Changing an antibody Fv against a Pseudomonadota toxin

The target is a toxin from Pseudomonadota, or possibly one domain of it: MGIGLAECAEAIREGRLLDQLESTNYPGQKIAVVEHNGYAFAVPYVENDEEIFLKTAFPSRKLTRKYLRN

The starting Fv, with heavy (HC) and light (LC) chains each numbered sequentially, is: VH: QVQLVQSGSELKKPGASVRISCKASGYTFTDYAINWVRQAPGQGLEWMGWIRTYTGKPTYAQAFTGRFVFSLDTSVNTAYLQINSLEAGDTAVYYCARGFLIARYTILYWGQGTLVTVSS VL: QSALTQPPSASGSPGQSVTISCTGTSSYDIDSYYVSWYQQHPGSAPKLIIYEASNRPSGVPDRFSGSKSGNTASLTVSGLQAEDEADYYCSSSKLRKFVVFGGGTKLTVL

The two are predicted to dock like this:
Amino acid sequence: MGIGLAECAEAIREGRLLDQLESTNYPGQKIAVVEHNGYAFAVPYVENDEEIFLKTAFPSRKLTRKYLRN
Amino acid sequence: QVQLVQSGSELKKPGASVRISCKASGYTFTDYAINWVRQAPGQGLEWMGWIRTYTGKPTYAQAFTGRFVFSLDTSVNTAYLQINSLEAGDTAVYYCARGFLIARYTILYWGQGTLVTVSS
Amino acid sequence: QSALTQPPSASGSPGQSVTISCTGTSSYDIDSYYVSWYQQHPGSAPKLIIYEASNRPSGVPDRFSGSKSGNTASLTVSGLQAEDEADYYCSSSKLRKFVVFGGGTKLTVL
């Protein structure tokens, strides 16, 4: 069920970025929703014109239901 | 640092073809899609589509699904726009452009533009 | 015609503020879309000045600010300077959707 950050980057390059969301818990933080092996992962990140940093990746049943099982 | 350098202006007759090149430097070419944007003289910006450089898969805006072809040569970090069966209405400046990695829908870097003039 | 409406022109005197609007339609509501603004001087490529409605890239002066409320995004240029005379385009997009540009606004500094 897990995914490494390198796999998240590859998924993004391949077009498996499902959405980009605002964080409800920390203003200004963005969440990338990434598909991997039929499951949705939440990937908190920072991206601006100078840097990009993927912080972590964790599976989400809620996001899987919303984006992949309609 | 990030730089997109396009080929020079073109003067063509109707019915001919043209290929515009866009050479990227200062970043990992296959990490970022290349957008193409058209601007006819005195007109606004018009998104033509993009090509995912990792897969080579193009996506065209509806108006550009016919005579316009996006392609790549990843060995020289170059994207191409080919326009076939040129018409007078194709006279425009054509830009290649690169967005952010995740917010890929926002263009951050632009090439200098290539003027294509179609005249009989 | 674009799904994003901008006024065709705007003007202000040096030192004043000008706001340029960018409004979607009933069928193209930009409330949930990412909006950016581009500045274009004659003969030059566009330059990103605002992204995600209100963020400035490095090197863009803080007299450029952006906001979005409902179906309208706004670009405000305060402390107008002569070099701000340019065309300004809004753009909207959402992941897995096409990118749309507004028709552009010619800003004149009087």
């Amino acid at each position: 069920m897990g995914i490494g950050l390198a796999e998240c980057a590859e998924a993004i390059r391949e077009g498996r970025l499902l959405d980009q969301l605002e964080s409800t818990n920390y203003p200004g933080q963005k969440i990338a929703v990434v598909e991997h092996n039929g499951y949705a992962f939440a990937v908190p990140y920072v991206e601006n014109d100078e840097e990009i940093f993927l912080k972590t990746a964790f599976p989400s049943r809620k996001l899987t239901r919303k984006y992949l099982r309609n | 640092q990030v730089q997109l350098v396009q080929s020079g202006s073109e003067l063509k007759k109707p019915g001919a073809s043209v290929r515009i090149s866009c050479k990227a430097s200062g970043y990992t070419f296959t990490d970022y899609a290349i957008n193409w944007v058209r601007q006819a003289p005195g007109q606004g910006l018009e998104w033509m589509g993009w090509i995912r450089t990792y897969t080579g898969k193009p996506t065209y805006a509806q108006a550009f699904t016919g005579r316009f072809v996006f392609s790549l040569d990843t060995s020289v970090n170059t994207a191409y726009l080919q326009i076939n069966s040129l018409e007078a209405g194709d006279t425009a400046v054509y830009y290649c452009a690169r967005g952010f990695l995740i917010a890929r829908y926002t263009i951050l870097y632009w090439g200098q533009g290539t003027l294509v003039t179609v005249s009989s | 015609q674009s799904a994003l409406t901008q006024p065709p022109s705007a003007s202000g005197s040096p030192g004043q503020s000008v706001t340029i609007s960018c409004t979607g339609t009933s069928s193209y509501d930009i409330d949930s879309y990412y909006v950016s603004w581009y500045q274009q001087h004659p003969g030059s490529a566009p330059k990103l000045i605002i992204y995600e409605a209100s963020n400035r890239p490095s090197g863009v002066p803080d007299r450029f600010s952006g906001s979005k409320s409902g179906n309208t995004a706004s670009l405000t240029v305060s402390g107008l300077q002569a070099e701000d005379e340019a065309d300004y385009y809004c753009s909207s997009s959402k992941l897995r959707k096409f990118v749309v540009f507004g028709g552009g606004t010619k800003l004149t500094v009087l």

All structures and outcomes here are computed predictions, and none is a laboratory measurement.

The first trial makes LC R96K in CDR-L3, and predicted binding is about the same. The arginine only grazes target G15, L17 and L18, and the lysine stays similarly peripheral, near L17 and L18. Trading one long, positive side chain for another seems to matter little at this edge. The starting design remains the incumbent.

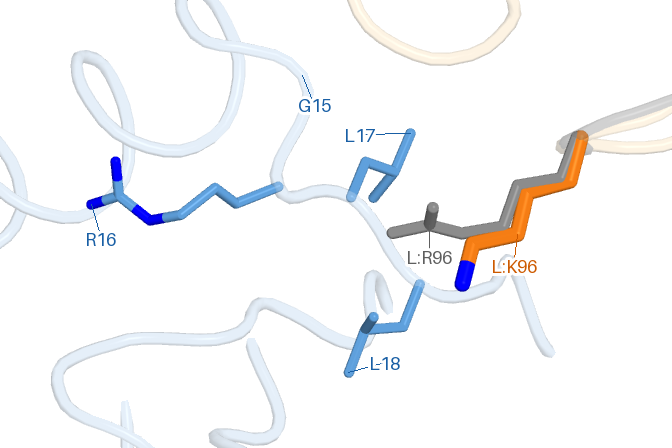
LC R96K beside target G15, R16, L17 and L18, with the old side chain gray, the new one orange and the target's residues blue. Only one of the repeated predictions is pictured each time, with dashes for its possible hydrogen bonds; the text follows the consensus of the predictions, so the two can differ.

With HC F100A, in CDR-H3, the Fv is predicted to bind far worse. The phenylalanine lies against target E47, N48 and D49, where a strand runs into a loop. These are polar residues, but their backbone and side-chain carbons offer a surface for a flat ring. Alanine probably leaves that surface uncovered, and the variant has no reliable docked arrangement. HC F100 stays.

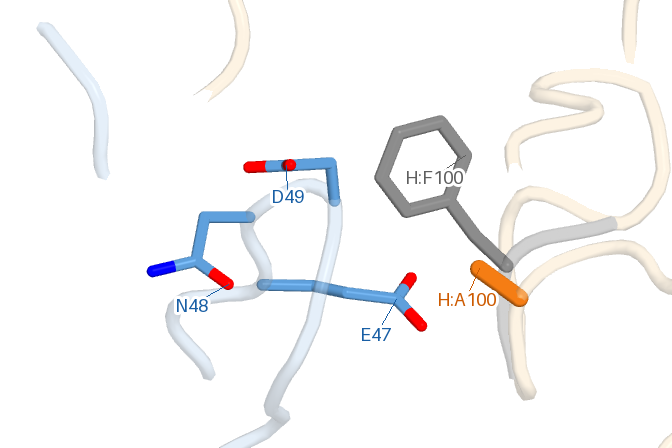
HC F100A with target E47, N48 and D49.

Trial 3 combines HC F100G with HC Y105W, both in CDR-H3, and is also predicted to bind far worse. Glycine removes the ring from target E47 to D49 and adds backbone flexibility, while tryptophan enlarges a residue that has no consistent contact with the target. The complex cannot be placed with confidence. Losing the ring could be enough, given the alanine result, so we learn little about the tryptophan. Neither change is kept.

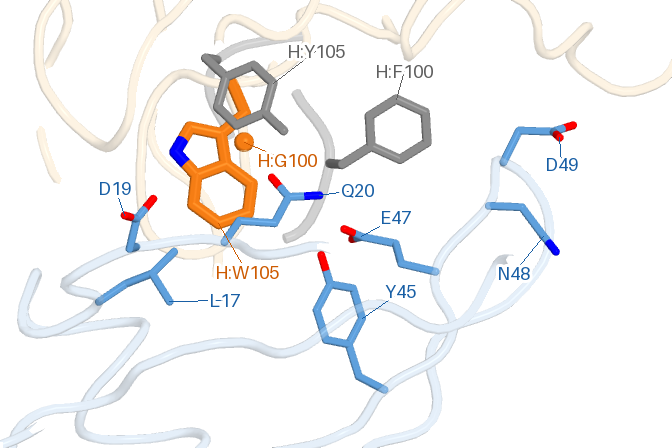
HC F100G and HC Y105W, laid onto the incumbent's pose, with target L17, D19, Q20, Y45 and E47 to D49.

Pairing HC D31E in CDR-H1 with HC Y109N in CDR-H3 gives a design predicted to bind much worse. HC D31 rests against target R13 and forms a salt bridge with it, whereas HC Y109 just brushes target D49. Glutamate keeps the charge at a longer reach, and asparagine gives up an aromatic ring that may help support the loop. With no dependable model of the variant, the contacts do not explain so large a loss, and the incumbent stands.

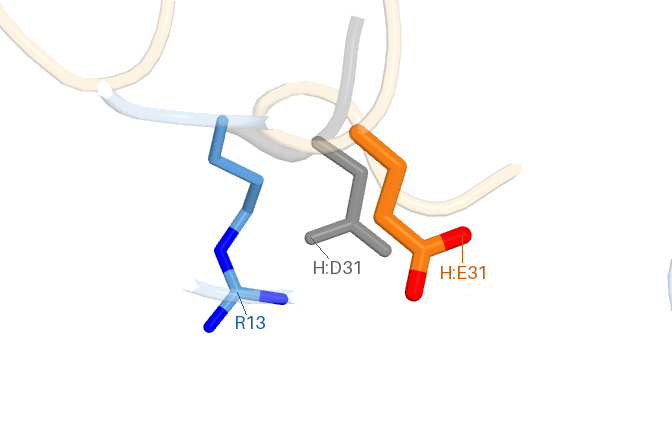
HC D31E, laid onto the incumbent's pose, beside target R13.

Next come HC T55P in CDR-H2 and HC F100G, together predicted to bind far worse. The threonine makes only a glancing contact with target E14, though proline could strain its loop. The glycine again strips the ring from target E47, N48 and D49, and again no convincing complex emerges. The shared loss of HC F100 is the simplest reading, which leaves the proline's own effect unknown. Both are dropped.

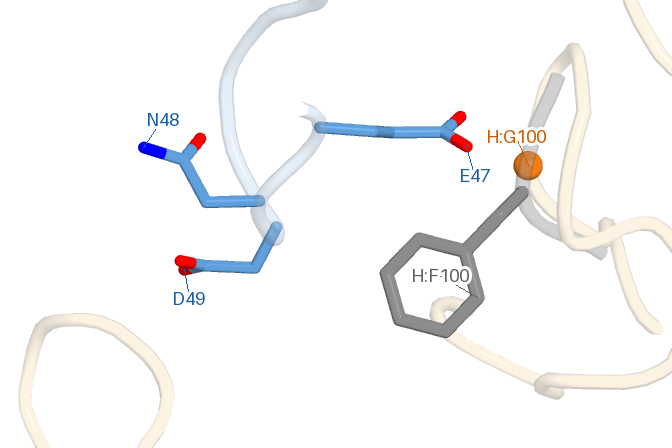
HC F100G with target E47, N48 and D49.

For HC Y54S in CDR-H2 together with LC S58P in CDR-L2, the prediction is much worse binding. HC Y54 lies along the target helix at E10, R13 and E14 and hydrogen bonds to E10, a span serine is too short to cover. LC S58 makes a backbone hydrogen bond to target D49, and both hydrogen bonds to and rests on E50. Proline has neither an amide hydrogen nor a hydroxyl to offer. The variant's placement is uncertain and either change could be responsible, so both original residues stay.

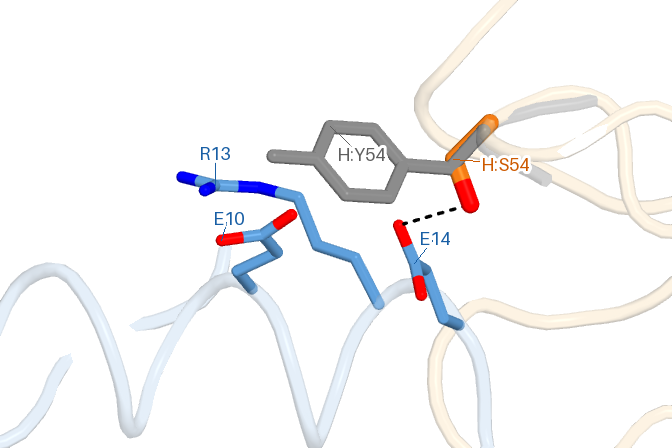
HC Y54S with target E10, R13 and E14.

Trial 7 tests HC I102A alone, in CDR-H3, and it is predicted to bind far worse. The isoleucine sits in a hydrophobic patch formed by target I12, L17, Y45 and I52, while its backbone hydrogen bonds to E47. Alanine could in principle keep that bond, yet the variant finds no trustworthy fit. I infer that the side chain's nonpolar bulk anchors the loop. The change is discarded.

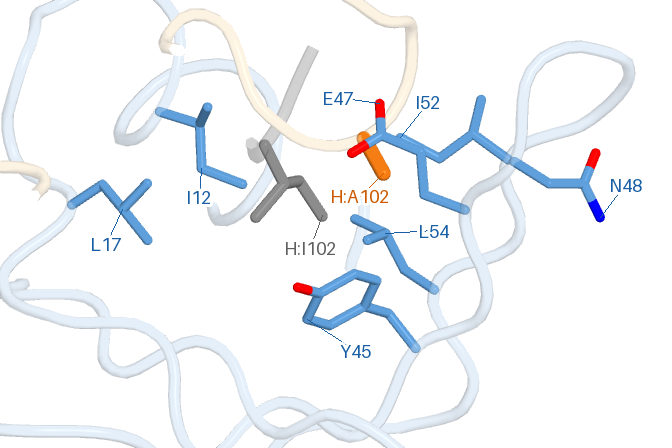
HC I102A, laid onto the incumbent's pose, among target I12, L17, Y45, E47 and I52.

Two CDR-L2 changes, LC E52Q and LC S58E, yield a design predicted to bind worse. The glutamine still touches target K30 but cannot form the glutamate's salt bridge. LC E58 keeps the backbone bond to target D49, but puts a negative charge beside E50, where serine made a hydrogen bond. LC Y34 also loses its bond to the backbone of target Q20 and comes to rest on K30. Both changes look electrostatically unfavorable, though their shares cannot be separated, and neither is adopted.

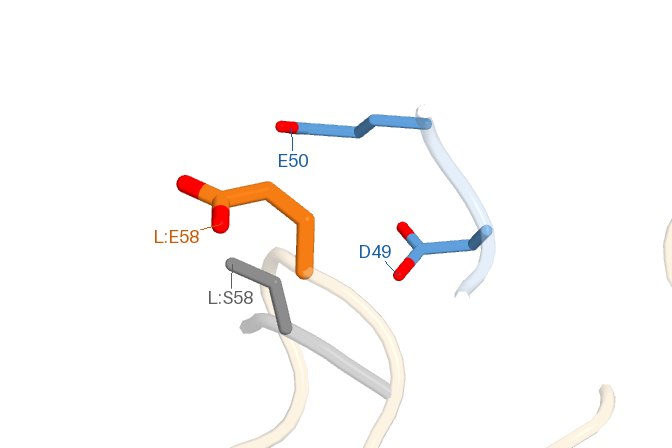
LC S58E with target D49 and E50.

The Fv carrying HC F100I and HC L108S, both in CDR-H3, is predicted to bind far worse. Both original residues lean on target D49, with the phenylalanine also covering E47 and N48. Isoleucine is hydrophobic but branched rather than flat, and serine is small and polar. No credible bound structure results. This fits a preference for a ring at HC 100, although the loss of leucine clouds the comparison. The incumbent is unchanged.

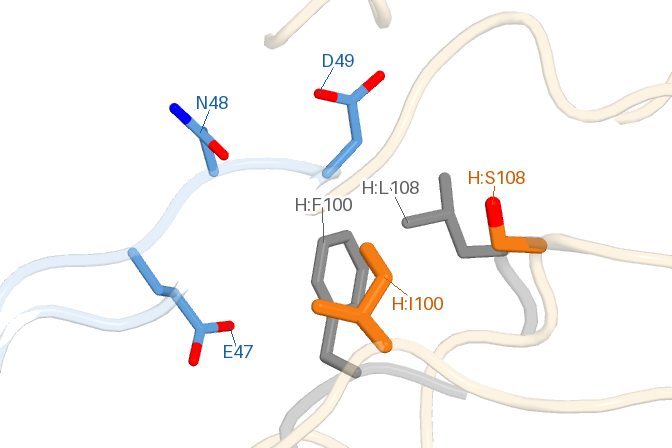
HC F100I and HC L108S with target E47, N48 and D49.

Trial 10 introduces HC I102K, and predicted binding is far worse. Lysine has plenty of length, but it would bring a charge into the patch where isoleucine meets target I12, L17, Y45 and I52. The nearby target E47 apparently offers no rescue, as the variant does not dock convincingly. Together with the alanine result, this suggests the site wants both bulk and hydrophobicity. Isoleucine is retained.

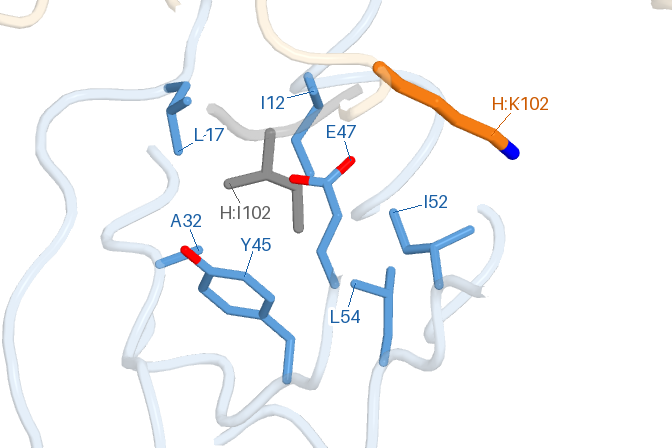
HC I102K, laid onto the incumbent's pose, among target I12, L17, A32, Y45, E47, I52 and L54.

The charge reversal LC E52R is predicted to bind worse. The salt bridge to target K30 gives way to two positive groups in close contact. Arginine does reach the backbone of target E47 with a hydrogen bond, but LC Y34 again loses its bond to target Q20. This single change supports what the glutamine variant suggested, that target K30 is best met by an acid. LC E52 stays.

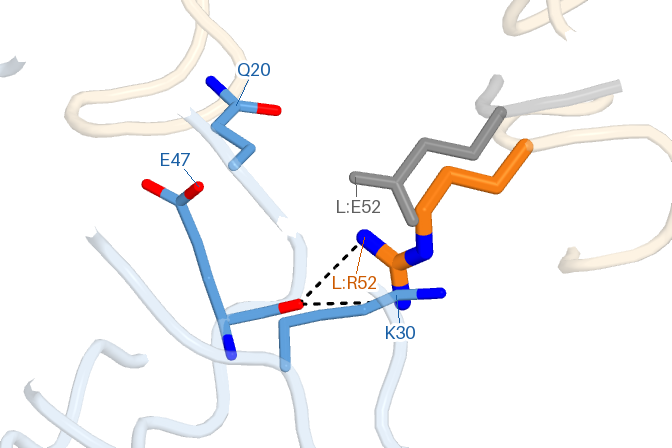
LC E52R with target Q20, K30 and E47.

Trial 12 joins HC R52L in CDR-H2 to HC I102N, and the pair is predicted to bind much worse. The arginine lies against target G15, which a shorter leucine might not reach. Asparagine is close to isoleucine in size but would put a polar amide in the hydrophobic patch around target I12. The prediction settles on no reliable complex. Since the other HC 102 replacements do as poorly alone, the leucine cannot be judged, and both changes are set aside.

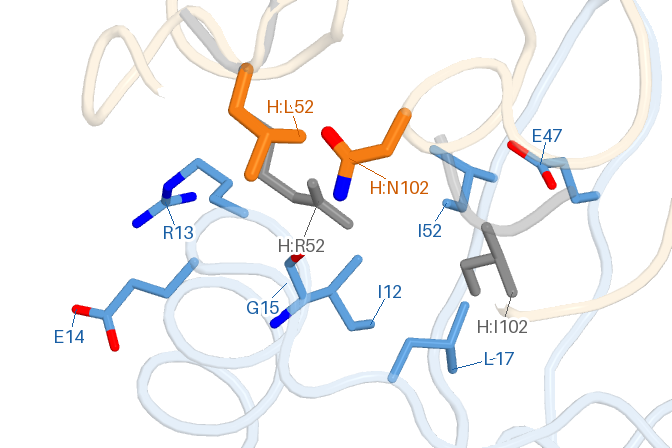
HC I102N and HC R52L, laid onto the incumbent's pose, with target I12 to G15, L17, E47 and I52.

With LC Y34L in CDR-L1 and LC P57H in CDR-L2, predicted binding is essentially unchanged. Leucine hardly reaches target Q20, losing the tyrosine's packing and its hydrogen bond to that residue's backbone. Histidine keeps the proline's contact with target D49 and adds a hydrogen bond to it. Elsewhere, LC S58 lets go of target E50, and HC I102 trades contact with target L17 for E47. Gains and losses may cancel, or these contacts may simply count for little. The starting design is still the incumbent.

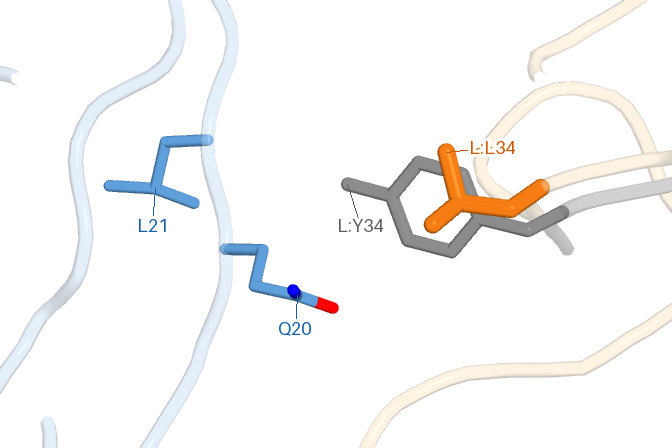
LC Y34L with target Q20 and L21.

Trial 14 makes HC D31W and HC R52Y, and the design is predicted to bind far better. Tryptophan gives up the salt bridge to target R13 but still lies against it. Tyrosine takes over the arginine's contact with target G15, where the absence of a side chain plausibly lets a flat ring sit close to the backbone. The light chain adjusts too: LC Y34 swaps its bond to the backbone of target Q20 for one to E22 and gains contact with K30, while LC L95 exchanges target L18 for Q20. The gain belongs to the pair of changes, and this design becomes the incumbent.

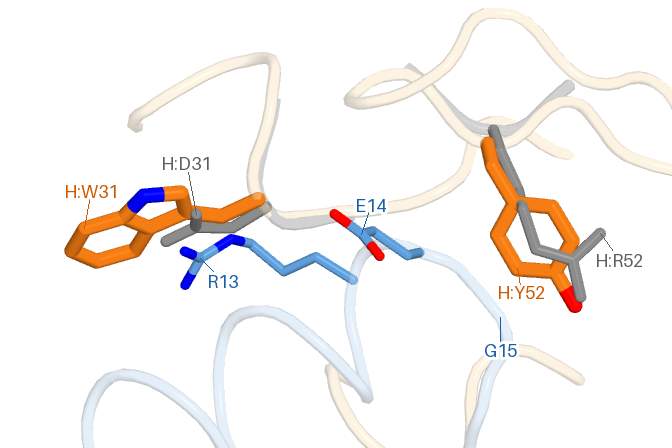
HC R52Y and HC D31W with target R13, E14 and G15.

On that background, HC W31D with HC L101F in CDR-H3 is predicted to bind better. Aspartate restores the salt bridge to target R13. Phenylalanine keeps the leucine's contacts with target I12 and I52 and its backbone bond to E47, and extends along the helix to A9 and R13. HC I102 also gains contact with target Q20 and E47. Fuller packing and the recovered charge pair could each contribute. Tryptophan is evidently dispensable here, which hints that HC Y52 mattered in the previous gain without proving it. This is the new incumbent.

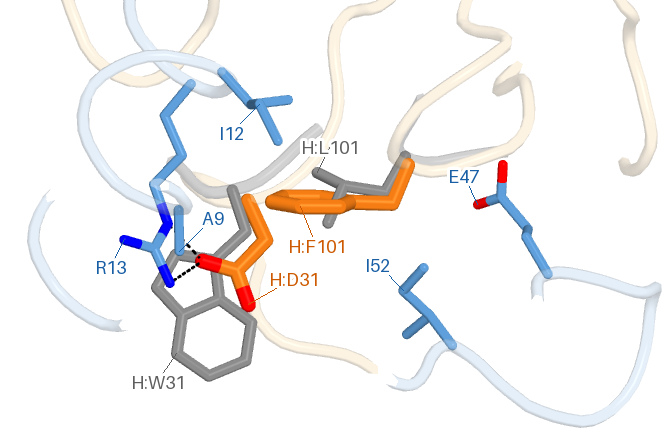
HC L101F and HC W31D with target A9, I12, R13, E47 and I52.

Trial 16 adds LC L95I in CDR-L3, and the prediction is better binding. The leucine rests on target L17, D19 and Q20, and isoleucine keeps these while picking up L18. Branching nearer the backbone probably fits this stretch of loop and strand more closely. HC I102 loses contact with target I52, but the balance is favorable and the change is kept.

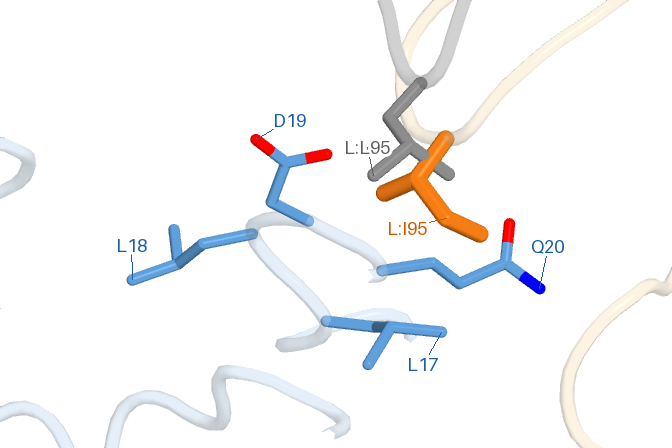
LC L95I with target L17, L18, D19 and Q20.

The best design of the run thus carries HC R52Y, HC L101F and LC L95I. It has a confidently modelled interface and is predicted to bind far better than the start.

Its sequence is: VH: QVQLVQSGSELKKPGASVRISCKASGYTFTDYAINWVRQAPGQGLEWMGWIYTYTGKPTYAQAFTGRFVFSLDTSVNTAYLQINSLEAGDTAVYYCARGFFIARYTILYWGQGTLVTVSS VL: QSALTQPPSASGSPGQSVTISCTGTSSYDIDSYYVSWYQQHPGSAPKLIIYEASNRPSGVPDRFSGSKSGNTASLTVSGLQAEDEADYYCSSSKIRKFVVFGGGTKLTVL

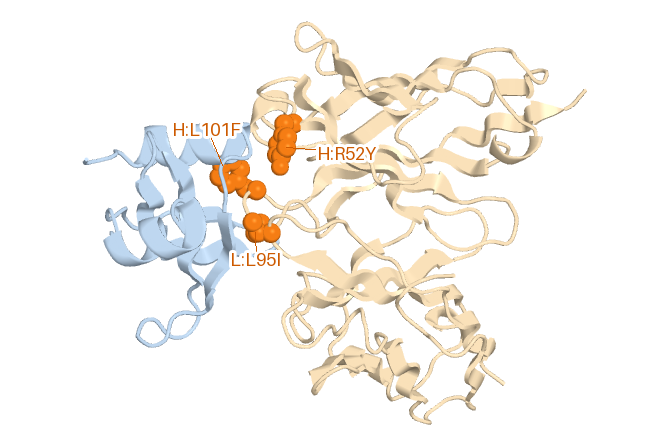
The whole final complex, with the target pale blue, the binder pale orange and side chains that differ from the start as orange spheres.

For this target, the predictions favor a hydrophobic CDR-H3 tip held to target E47 by backbone hydrogen bonds from HC 101 to 103. The firmest preferences are phenylalanine at HC 100, over target E47 to D49, and isoleucine at HC 102, against target I12 and Y45. They also favor isoleucine at LC 95 along target L17 to Q20, and an acid at LC 52 facing target K30. On evidence from paired changes, they prefer aromatic rings at HC 52 over target G15 and at HC 54 and 101 along the helix, and a small hydrogen-bonding residue at LC 58. Target R13 can be met by aspartate or tryptophan at HC 31, with aspartate in the best design.

The predictions argue against shrinking HC 100, against small, polar or charged side chains at HC 102, and against setting like charges beside target K30 or, less certainly, E50.